Editing a nanobody against a DUF5988 family protein

The target was a DUF5988 family protein from Nonomuraea.

Target sequence: MTVPSFNGSSSAVPPRSRREPVEVALEGGPADVPRTLHVMHDVVSAGKIKIPRNGGYEHFERVSVSVDSADPPIFRWTTRTKVAE

Starting nanobody, numbered sequentially rather than by an antibody scheme: QVQLVESGGGLVQAGDSLRLSCAASGRSVSDYNIAWFRQAPGKEREFVAAILTGLGIMYYADSVRGRFTISKDNAKNTVNLRMNSLKSEDTAIYYCAAVSPRSSHLGPIEGVYDYWGQGTQVTVSS

This is the structural model for those sequences.
Amino acid sequence: MTVPSFNGSSSAVPPRSRREPVEVALEGGPADVPRTLHVMHDVVSAGKIKIPRNGGYEHFERVSVSVDSADPPIFRWTTRTKVAE
Amino acid sequence: QVQLVESGGGLVQAGDSLRLSCAASGRSVSDYNIAWFRQAPGKEREFVAAILTGLGIMYYADSVRGRFTISKDNAKNTVNLRMNSLKSEDTAIYYCAAVSPRSSHLGPIEGVYDYWGQGTQVTVSS
């Protein structure tokens, strides 16, 4: 019986459908931004998340790590943009 | 303009599962960010879960994370809340709510939502 681990190039754990949302962890940014989200697979593949906050967006980018099965993917705060007022 | 109707509530035992549906009419669920809120007797309405349609993000209250799953079904024009491992503390009227995704707001704030259903009762007995 094989443990569904990884080859380092694929991110999703095979036993769950690629269509299922992926739990991700957010690091950095304002303290009131949630530390855990569930996102669609294509969001993880795009490597970028934006979170609406206070009339703008907080931007997070995936940390490039080989480990992809045991821990949630980590996205780290990079910048904030404002929606034009 | 969009009308929302919740269904799927009922009386269940602790540990059971239920699936709530929020059916939209007049507009597609894809045109909105949609959330579930709940209100237990004598308490303030509280956030349960949201789906931010344009961003592909789902967000859960801490009290339900890992037990509840929000999802969208475009074919049936519904947003669903699958509730597993129900506890007596989950007893409440559950409401779905919708807002245009043009708002740049994090989804848990009740005042952001413009359209509300009438609610469906969930009762969890031990």

All structures and changes in binding described here were computed, and none was measured.

The first variant combined p.Ile57Arg in CDR2 with p.Leu106Gln in CDR3, and the predicted effect was strongly negative. In the starting design, Ile57 lay against target Leu37, while Leu106 touched target Pro34 and Ile51 and made a backbone hydrogen bond to target Pro52. The variant could not be placed reliably on the target. Polar side chains may have suited these greasy contacts poorly, but neither edit could be blamed individually.

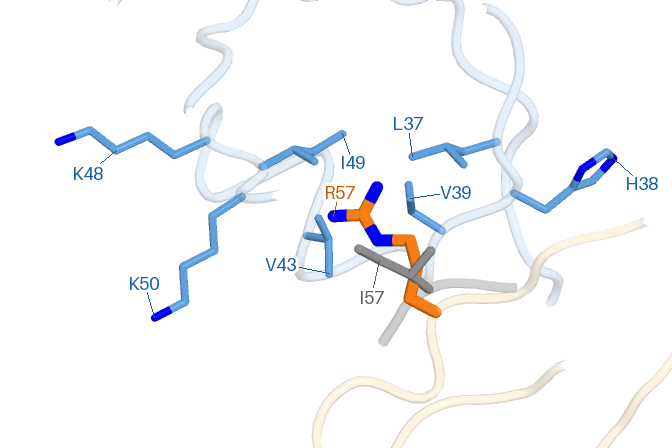
The p.Ile57Arg edit overlaid on the earlier pose near target Leu37, Val39 and Ile49, with the old side chain gray, the new one orange and target residues blue. Dashes in these pictures mark polar contacts in a single prediction; the discussion ignores those that don't recur across predictions.

The CDR2 edit p.Leu52Pro also had a large negative predicted effect. Binder Leu52 had rested on target Pro52, and without it the binding arrangement became uncertain. Proline has less reach and restricts the backbone, so it may have both removed a contact and distorted the loop.

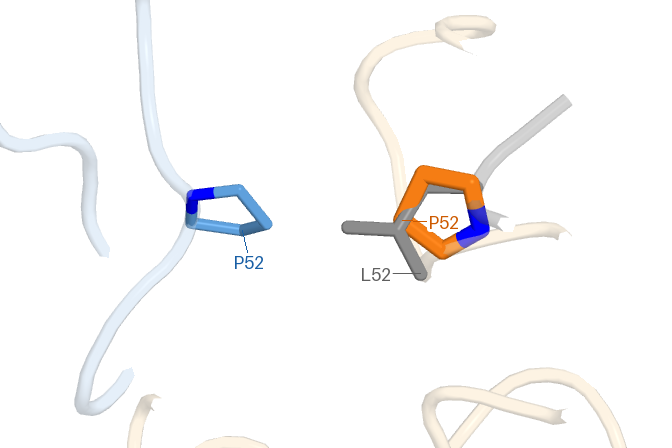
The p.Leu52Pro edit beside target Pro52.

For p.His105Tyr, in CDR3, the predicted effect was negative. The histidine had only grazed target Pro52, and tyrosine merely brushed that residue and target Asp32. The larger ring found no firm contact, though this alone did not explain the decline.

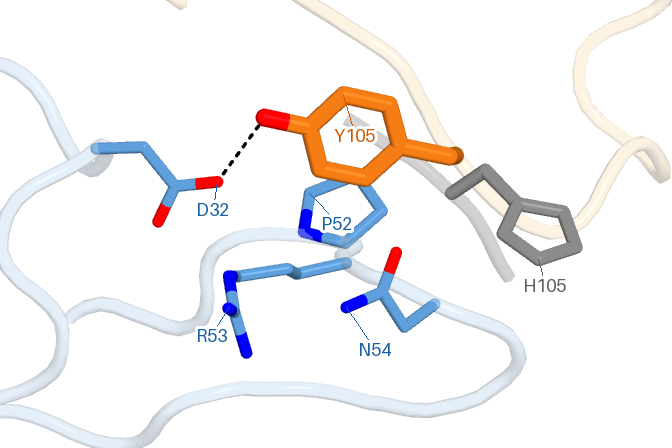
The p.His105Tyr edit with target Asp32, Pro52, Arg53 and Asn54.

Introducing p.Gly56Ile into CDR2 had a strongly negative predicted effect. Binder Gly56 had formed a backbone hydrogen bond with target Met40, whereas the variant had no dependable pose. Glycine permits close approach and unusual backbone angles, either of which a branched side chain might have prevented.

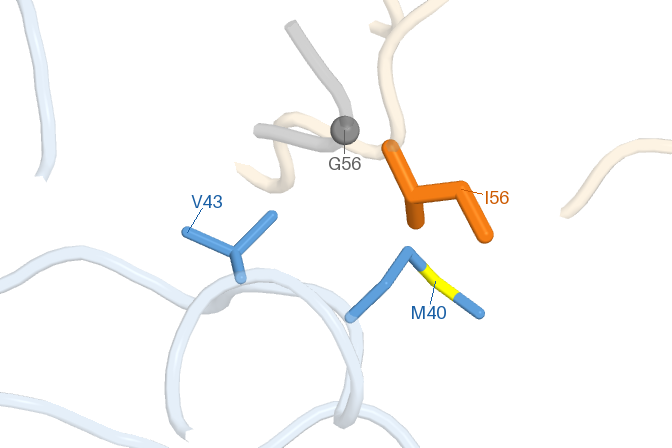
The p.Gly56Ile edit overlaid on the earlier pose near target Met40 and Val43.

With p.Ser104Pro in CDR3, the predicted effect was positive. Serine had only skimmed target Pro52, Arg53 and Asn54. Proline settled against target Gly55 and Val83 and made a backbone hydrogen bond with that glycine. Its ring offered a small nonpolar surface and may have steadied the loop. This variant replaced the starting design as the incumbent, the best design so far.

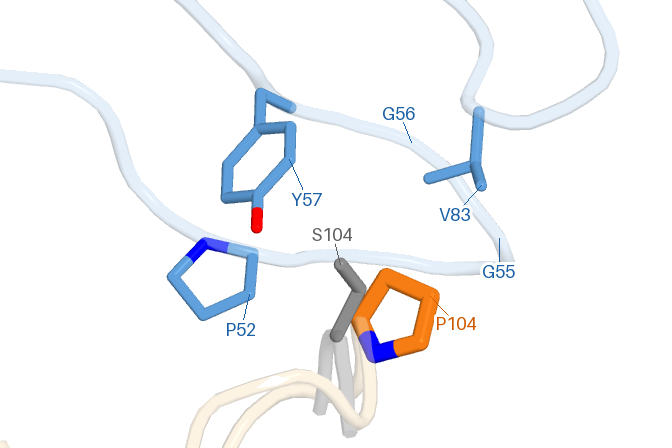
The p.Ser104Pro edit with target Pro52, Gly55 and Val83.

The edit p.Leu52Ile, made on this new incumbent, gave a negative predicted effect. Isoleucine still met target Pro52, as leucine had, and binder Pro104 gained a contact there too, so the contacts did not account for the result. Taken with the proline edit, it suggested a preference for leucine's particular shape.

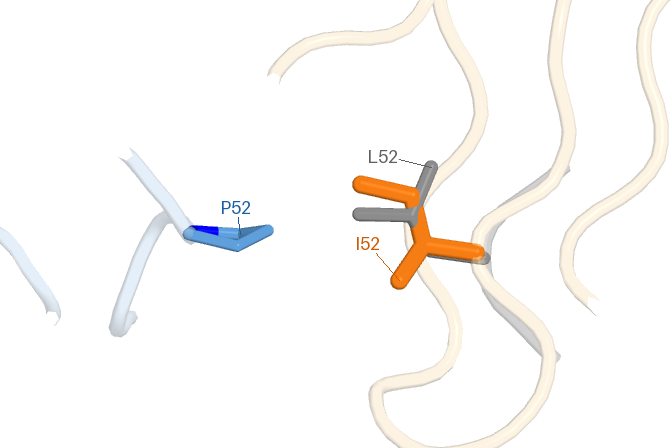
The p.Leu52Ile edit beside target Pro52.

The predicted effect of p.Met58Thr, in CDR2, was strongly negative. Binder Met58 had spread across target Pro21, His38 and Val39 while bonding to the His38 backbone. With threonine, no reliable complex emerged. A short, partly polar side chain probably could not cover the surface reached by long, flexible methionine.

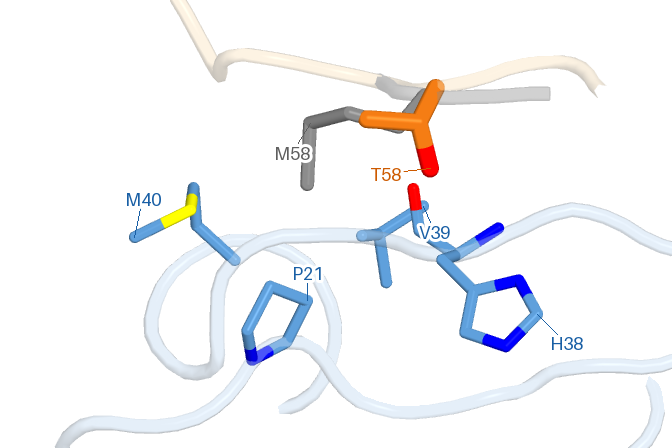
The p.Met58Thr edit overlaid on the earlier pose near target Pro21, His38, Val39 and Met40.

Next came p.His105Phe, whose predicted effect was negative. In the incumbent, histidine lightly touched the target from Pro52 to Gly55, and phenylalanine made similarly faint contacts, omitting Asn54. Since phenylalanine fared poorly too, tyrosine's hydroxyl was unlikely to have been the whole problem earlier.

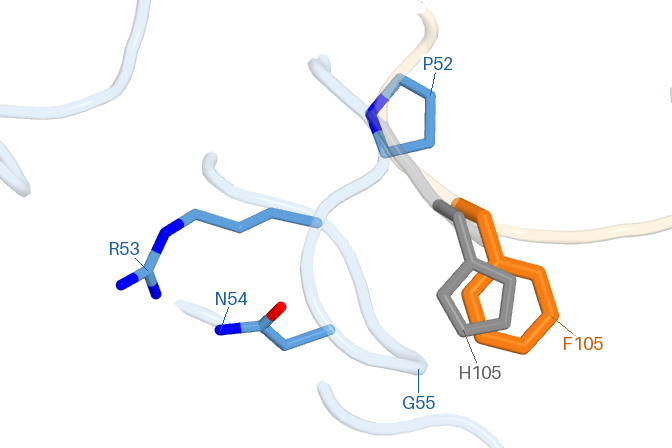
The p.His105Phe edit with target Pro52, Arg53, Asn54 and Gly55.

In CDR2, p.Leu55Pro produced a negative predicted effect. Leucine had leaned on target Lys50 and Pro52, but proline only grazed target Val43. Binder Ile57 gained contacts with target Val39 and Ile51, and binder Arg65 formed a salt bridge with target Glu23. These gains apparently did not make up for the lost leucine packing or the constraint on the loop.

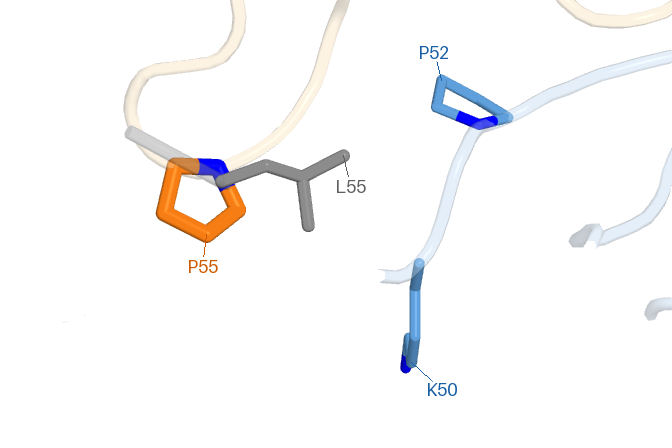
The p.Leu55Pro edit with target Lys50 and Pro52.

Pairing p.Leu55Ile with p.Gly56Asn had a large negative predicted effect. Isoleucine gave up target Lys50 and Pro52 for a faint touch on Val43. Asparagine lost the backbone bond to target Met40 and only skimmed that strand's end. New contacts from binder Ile57 to target Val39 and binder Leu106 to target Arg53 did not compensate, and the two edits' contributions could not be separated.

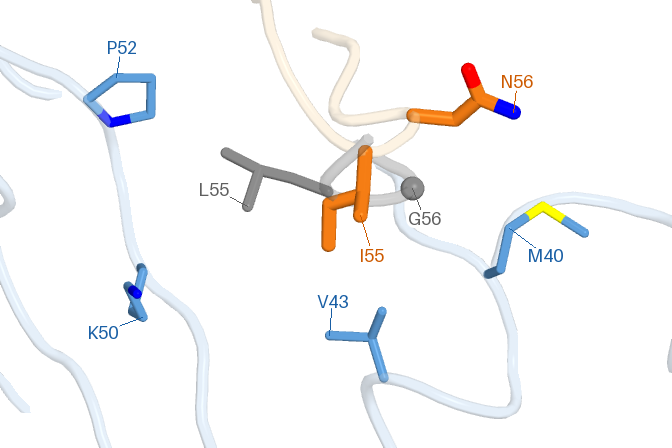
The p.Leu55Ile and p.Gly56Asn edits with target Met40, Val43, Lys50 and Pro52.

For p.Leu106Tyr, the predicted effect was strongly negative. Leucine had contacted target Pro34 and bonded to the backbone of target Pro52. Tyrosine lay against target Ile51 and Pro52 without that bond, while binder Ile57 picked up target Val39. The bulky ring may have held the CDR3 backbone away from its partner.

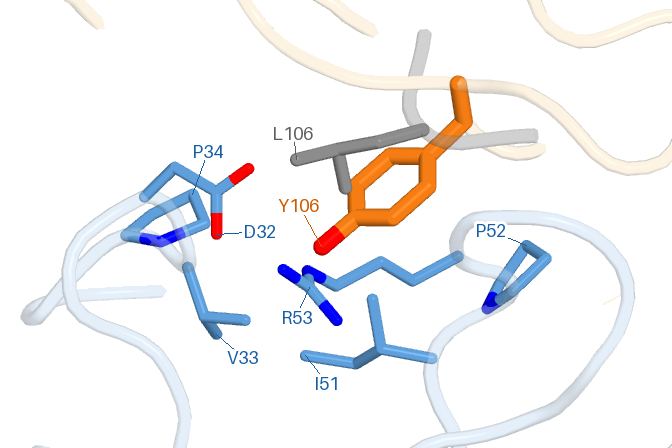
The p.Leu106Tyr edit with target Pro34, Ile51 and Pro52.

A variant carrying p.Pro104Ser and p.Gly107Leu, both in CDR3, had a positive predicted effect. The restored serine lost proline's contact with target Val83 but kept the packing on target Gly55, and it made backbone bonds to target Arg53, Asn54 and Gly55. Binder residue 107 had no persistent contact as either glycine or leucine. Elsewhere, binder Leu106 moved from target Pro34 to Asp32, binder Tyr59 gained target Ile51, and binder Leu55 lost target Pro52.

Because serine had made only faint contacts in the starting design, Leu107 plausibly helped indirectly by reshaping the loop. Both edits were carried forward, leaving an incumbent that differed from the start only at position 107.

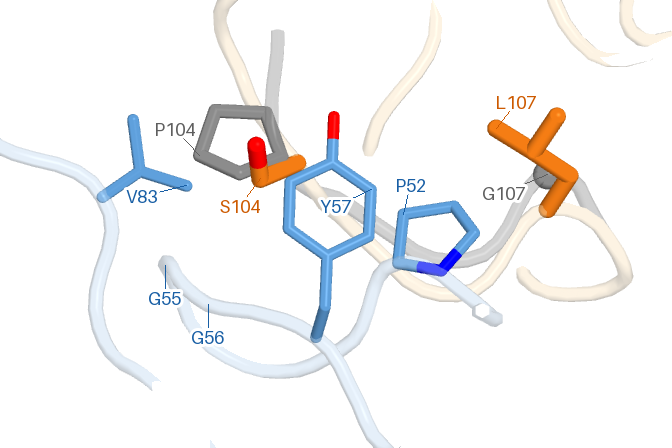
The p.Pro104Ser and p.Gly107Leu edits with target Pro52, Gly55 and Val83.

With p.Leu106Asp, the predicted effect was positive. Leucine had by then been lying against target Asp32 and Val33, whereas aspartate only brushed the target from Pro52 to Gly55. The backbone bonds to target Arg53 and Asn54 passed from binder Ser104 to His105. Binder Met58 gained target Met40, and binder Arg65 lost target His38.

In this variant, binder Leu107 touched target Asp32 and Arg53 and bonded to the backbone of target Pro52. The loop seemed to have slipped by one residue, with Leu107 taking over the former role of Leu106 and aspartate tolerating a more exposed position. This became the incumbent.

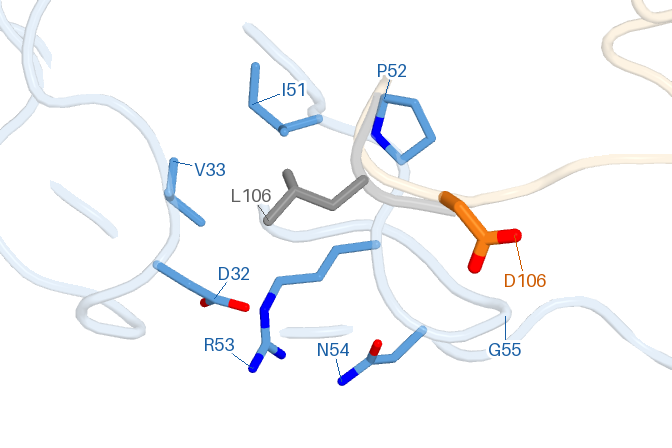
The p.Leu106Asp edit with target Asp32, Val33, Pro52 and Arg53.

Tested alone, p.Gly56Asn had a strongly negative predicted effect. Asparagine retained glycine's backbone bond to target Met40 and even added packing against it, so the contacts offered no explanation. With both isoleucine and asparagine disfavored, the position probably depended on glycine's small size or backbone freedom.

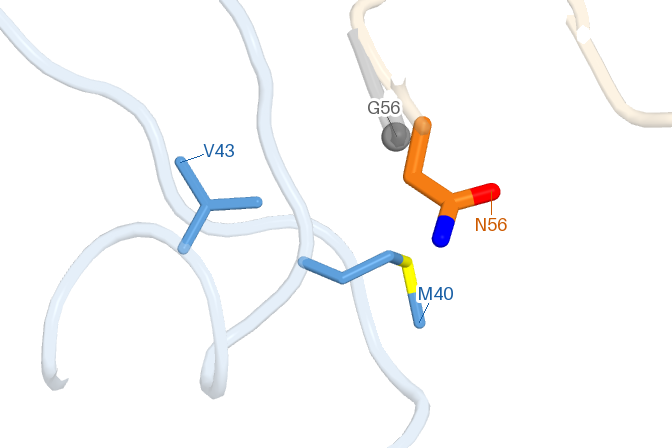
The p.Gly56Asn edit with target Met40 and Val43.

Together, p.His105Val and p.Leu107Ala gave a large negative predicted effect. Histidine had bonded to the backbone of target Arg53, Asn54 and Gly55 and rested on target Gly55 and Val83, but valine only grazed target Pro52. Alanine kept none of Leu107's contacts. Binder Leu55, Ser104 and Asp106 gained packing on target Pro52, Gly55 and Arg53, respectively, which apparently could not replace two anchors. How much each edit cost remained unresolved.

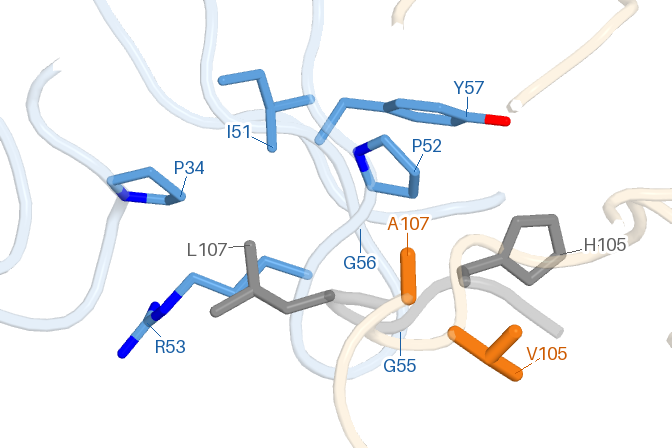
The p.His105Val and p.Leu107Ala edits with target Ile51, Pro52, Arg53 and Gly55.

The predicted effect of p.Leu55Phe was negative. Phenylalanine kept leucine's contact with target Lys50 and reached target Tyr57, but binder Met58 lost target Met40. The ring may have nudged CDR2 out of position. As with proline, the site appeared to prefer leucine's size and flexibility.

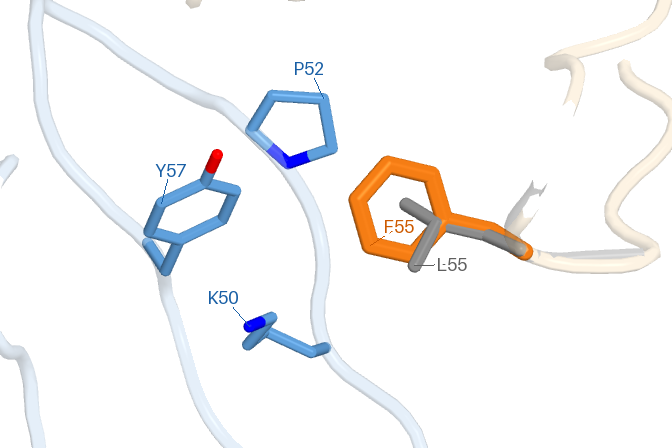
The p.Leu55Phe edit with target Lys50, Pro52 and Tyr57.

On its own, p.His105Leu had a strongly negative predicted effect. Leucine held none of histidine's contacts, the pose shifted, and binder Leu107 lost its hold on target Asp32, Pro52 and Arg53. Binder Ser103 took up target Gly55 instead, and binder Leu55 regained target Pro52. Although the lost hydrogen bonds belonged to the backbone, histidine's compact polar ring may have helped position the loop to make them.

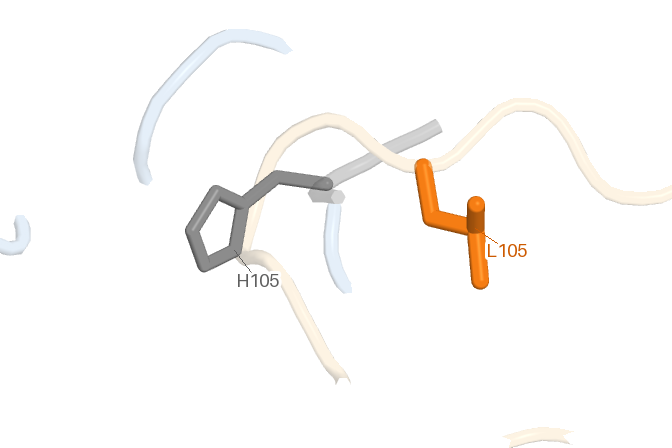
The p.His105Leu edit, with the old binder overlaid on the new pose and no target residue near enough to draw.

For the CDR2 pair p.Ile57Val and p.Tyr59His, the predicted effect was strongly negative. Binder Ile57 and Tyr59 had both contacted target Leu37, with Tyr59 also covering target Pro34. The variant yielded no trustworthy pose. Both replacements were smaller and may have left this hydrophobic patch underfilled, though neither was tested alone.

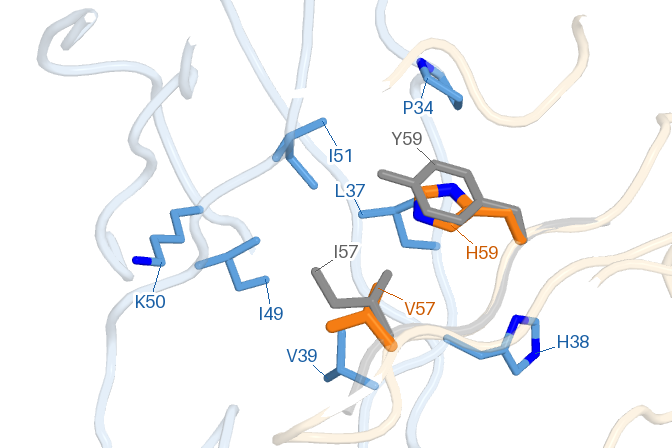
The p.Ile57Val and p.Tyr59His edits overlaid on the earlier pose near target Pro34, Leu37 and Ile51.

The best design overall carried p.Leu106Asp and p.Gly107Leu. Its predicted binding was far better than that of the start, and its interface was modelled with confidence.

Final sequence: QVQLVESGGGLVQAGDSLRLSCAASGRSVSDYNIAWFRQAPGKEREFVAAILTGLGIMYYADSVRGRFTISKDNAKNTVNLRMNSLKSEDTAIYYCAAVSPRSSHDLPIEGVYDYWGQGTQVTVSS

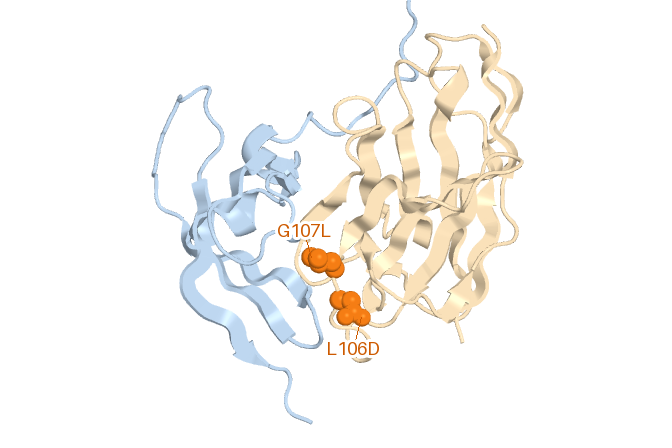
The whole final complex, with the target pale blue, the binder pale orange and side chains that differ from the start as orange spheres.

The predictions favored a binder that combined backbone hydrogen bonds with closely fitted packing in two regions. In CDR2, they favored Gly56 against target Met40 and a long, flexible Met58 along target Pro21 and His38 to Met40. Leucine suited binder positions 52 and 55, facing target Pro52 and Lys50. Binder Ile57 and Tyr59 covered the hydrophobic patch at target Leu37 and Pro34, although they were only edited in pairs, and the untested framework Tyr60 rested on target His38.

In CDR3, the predictions favored His105 along target Arg53 to Gly55, Leu107 beside target Asp32, Pro52 and Arg53, and a small polar Asp106 between them, a choice tested only with Leu107 present. They disfavored prolines at binder positions 52 and 55, a side chain at 56, a short residue at 58, larger aromatic or aliphatic replacements at 105, and bulky rings at 55 or 106, even where these added contacts.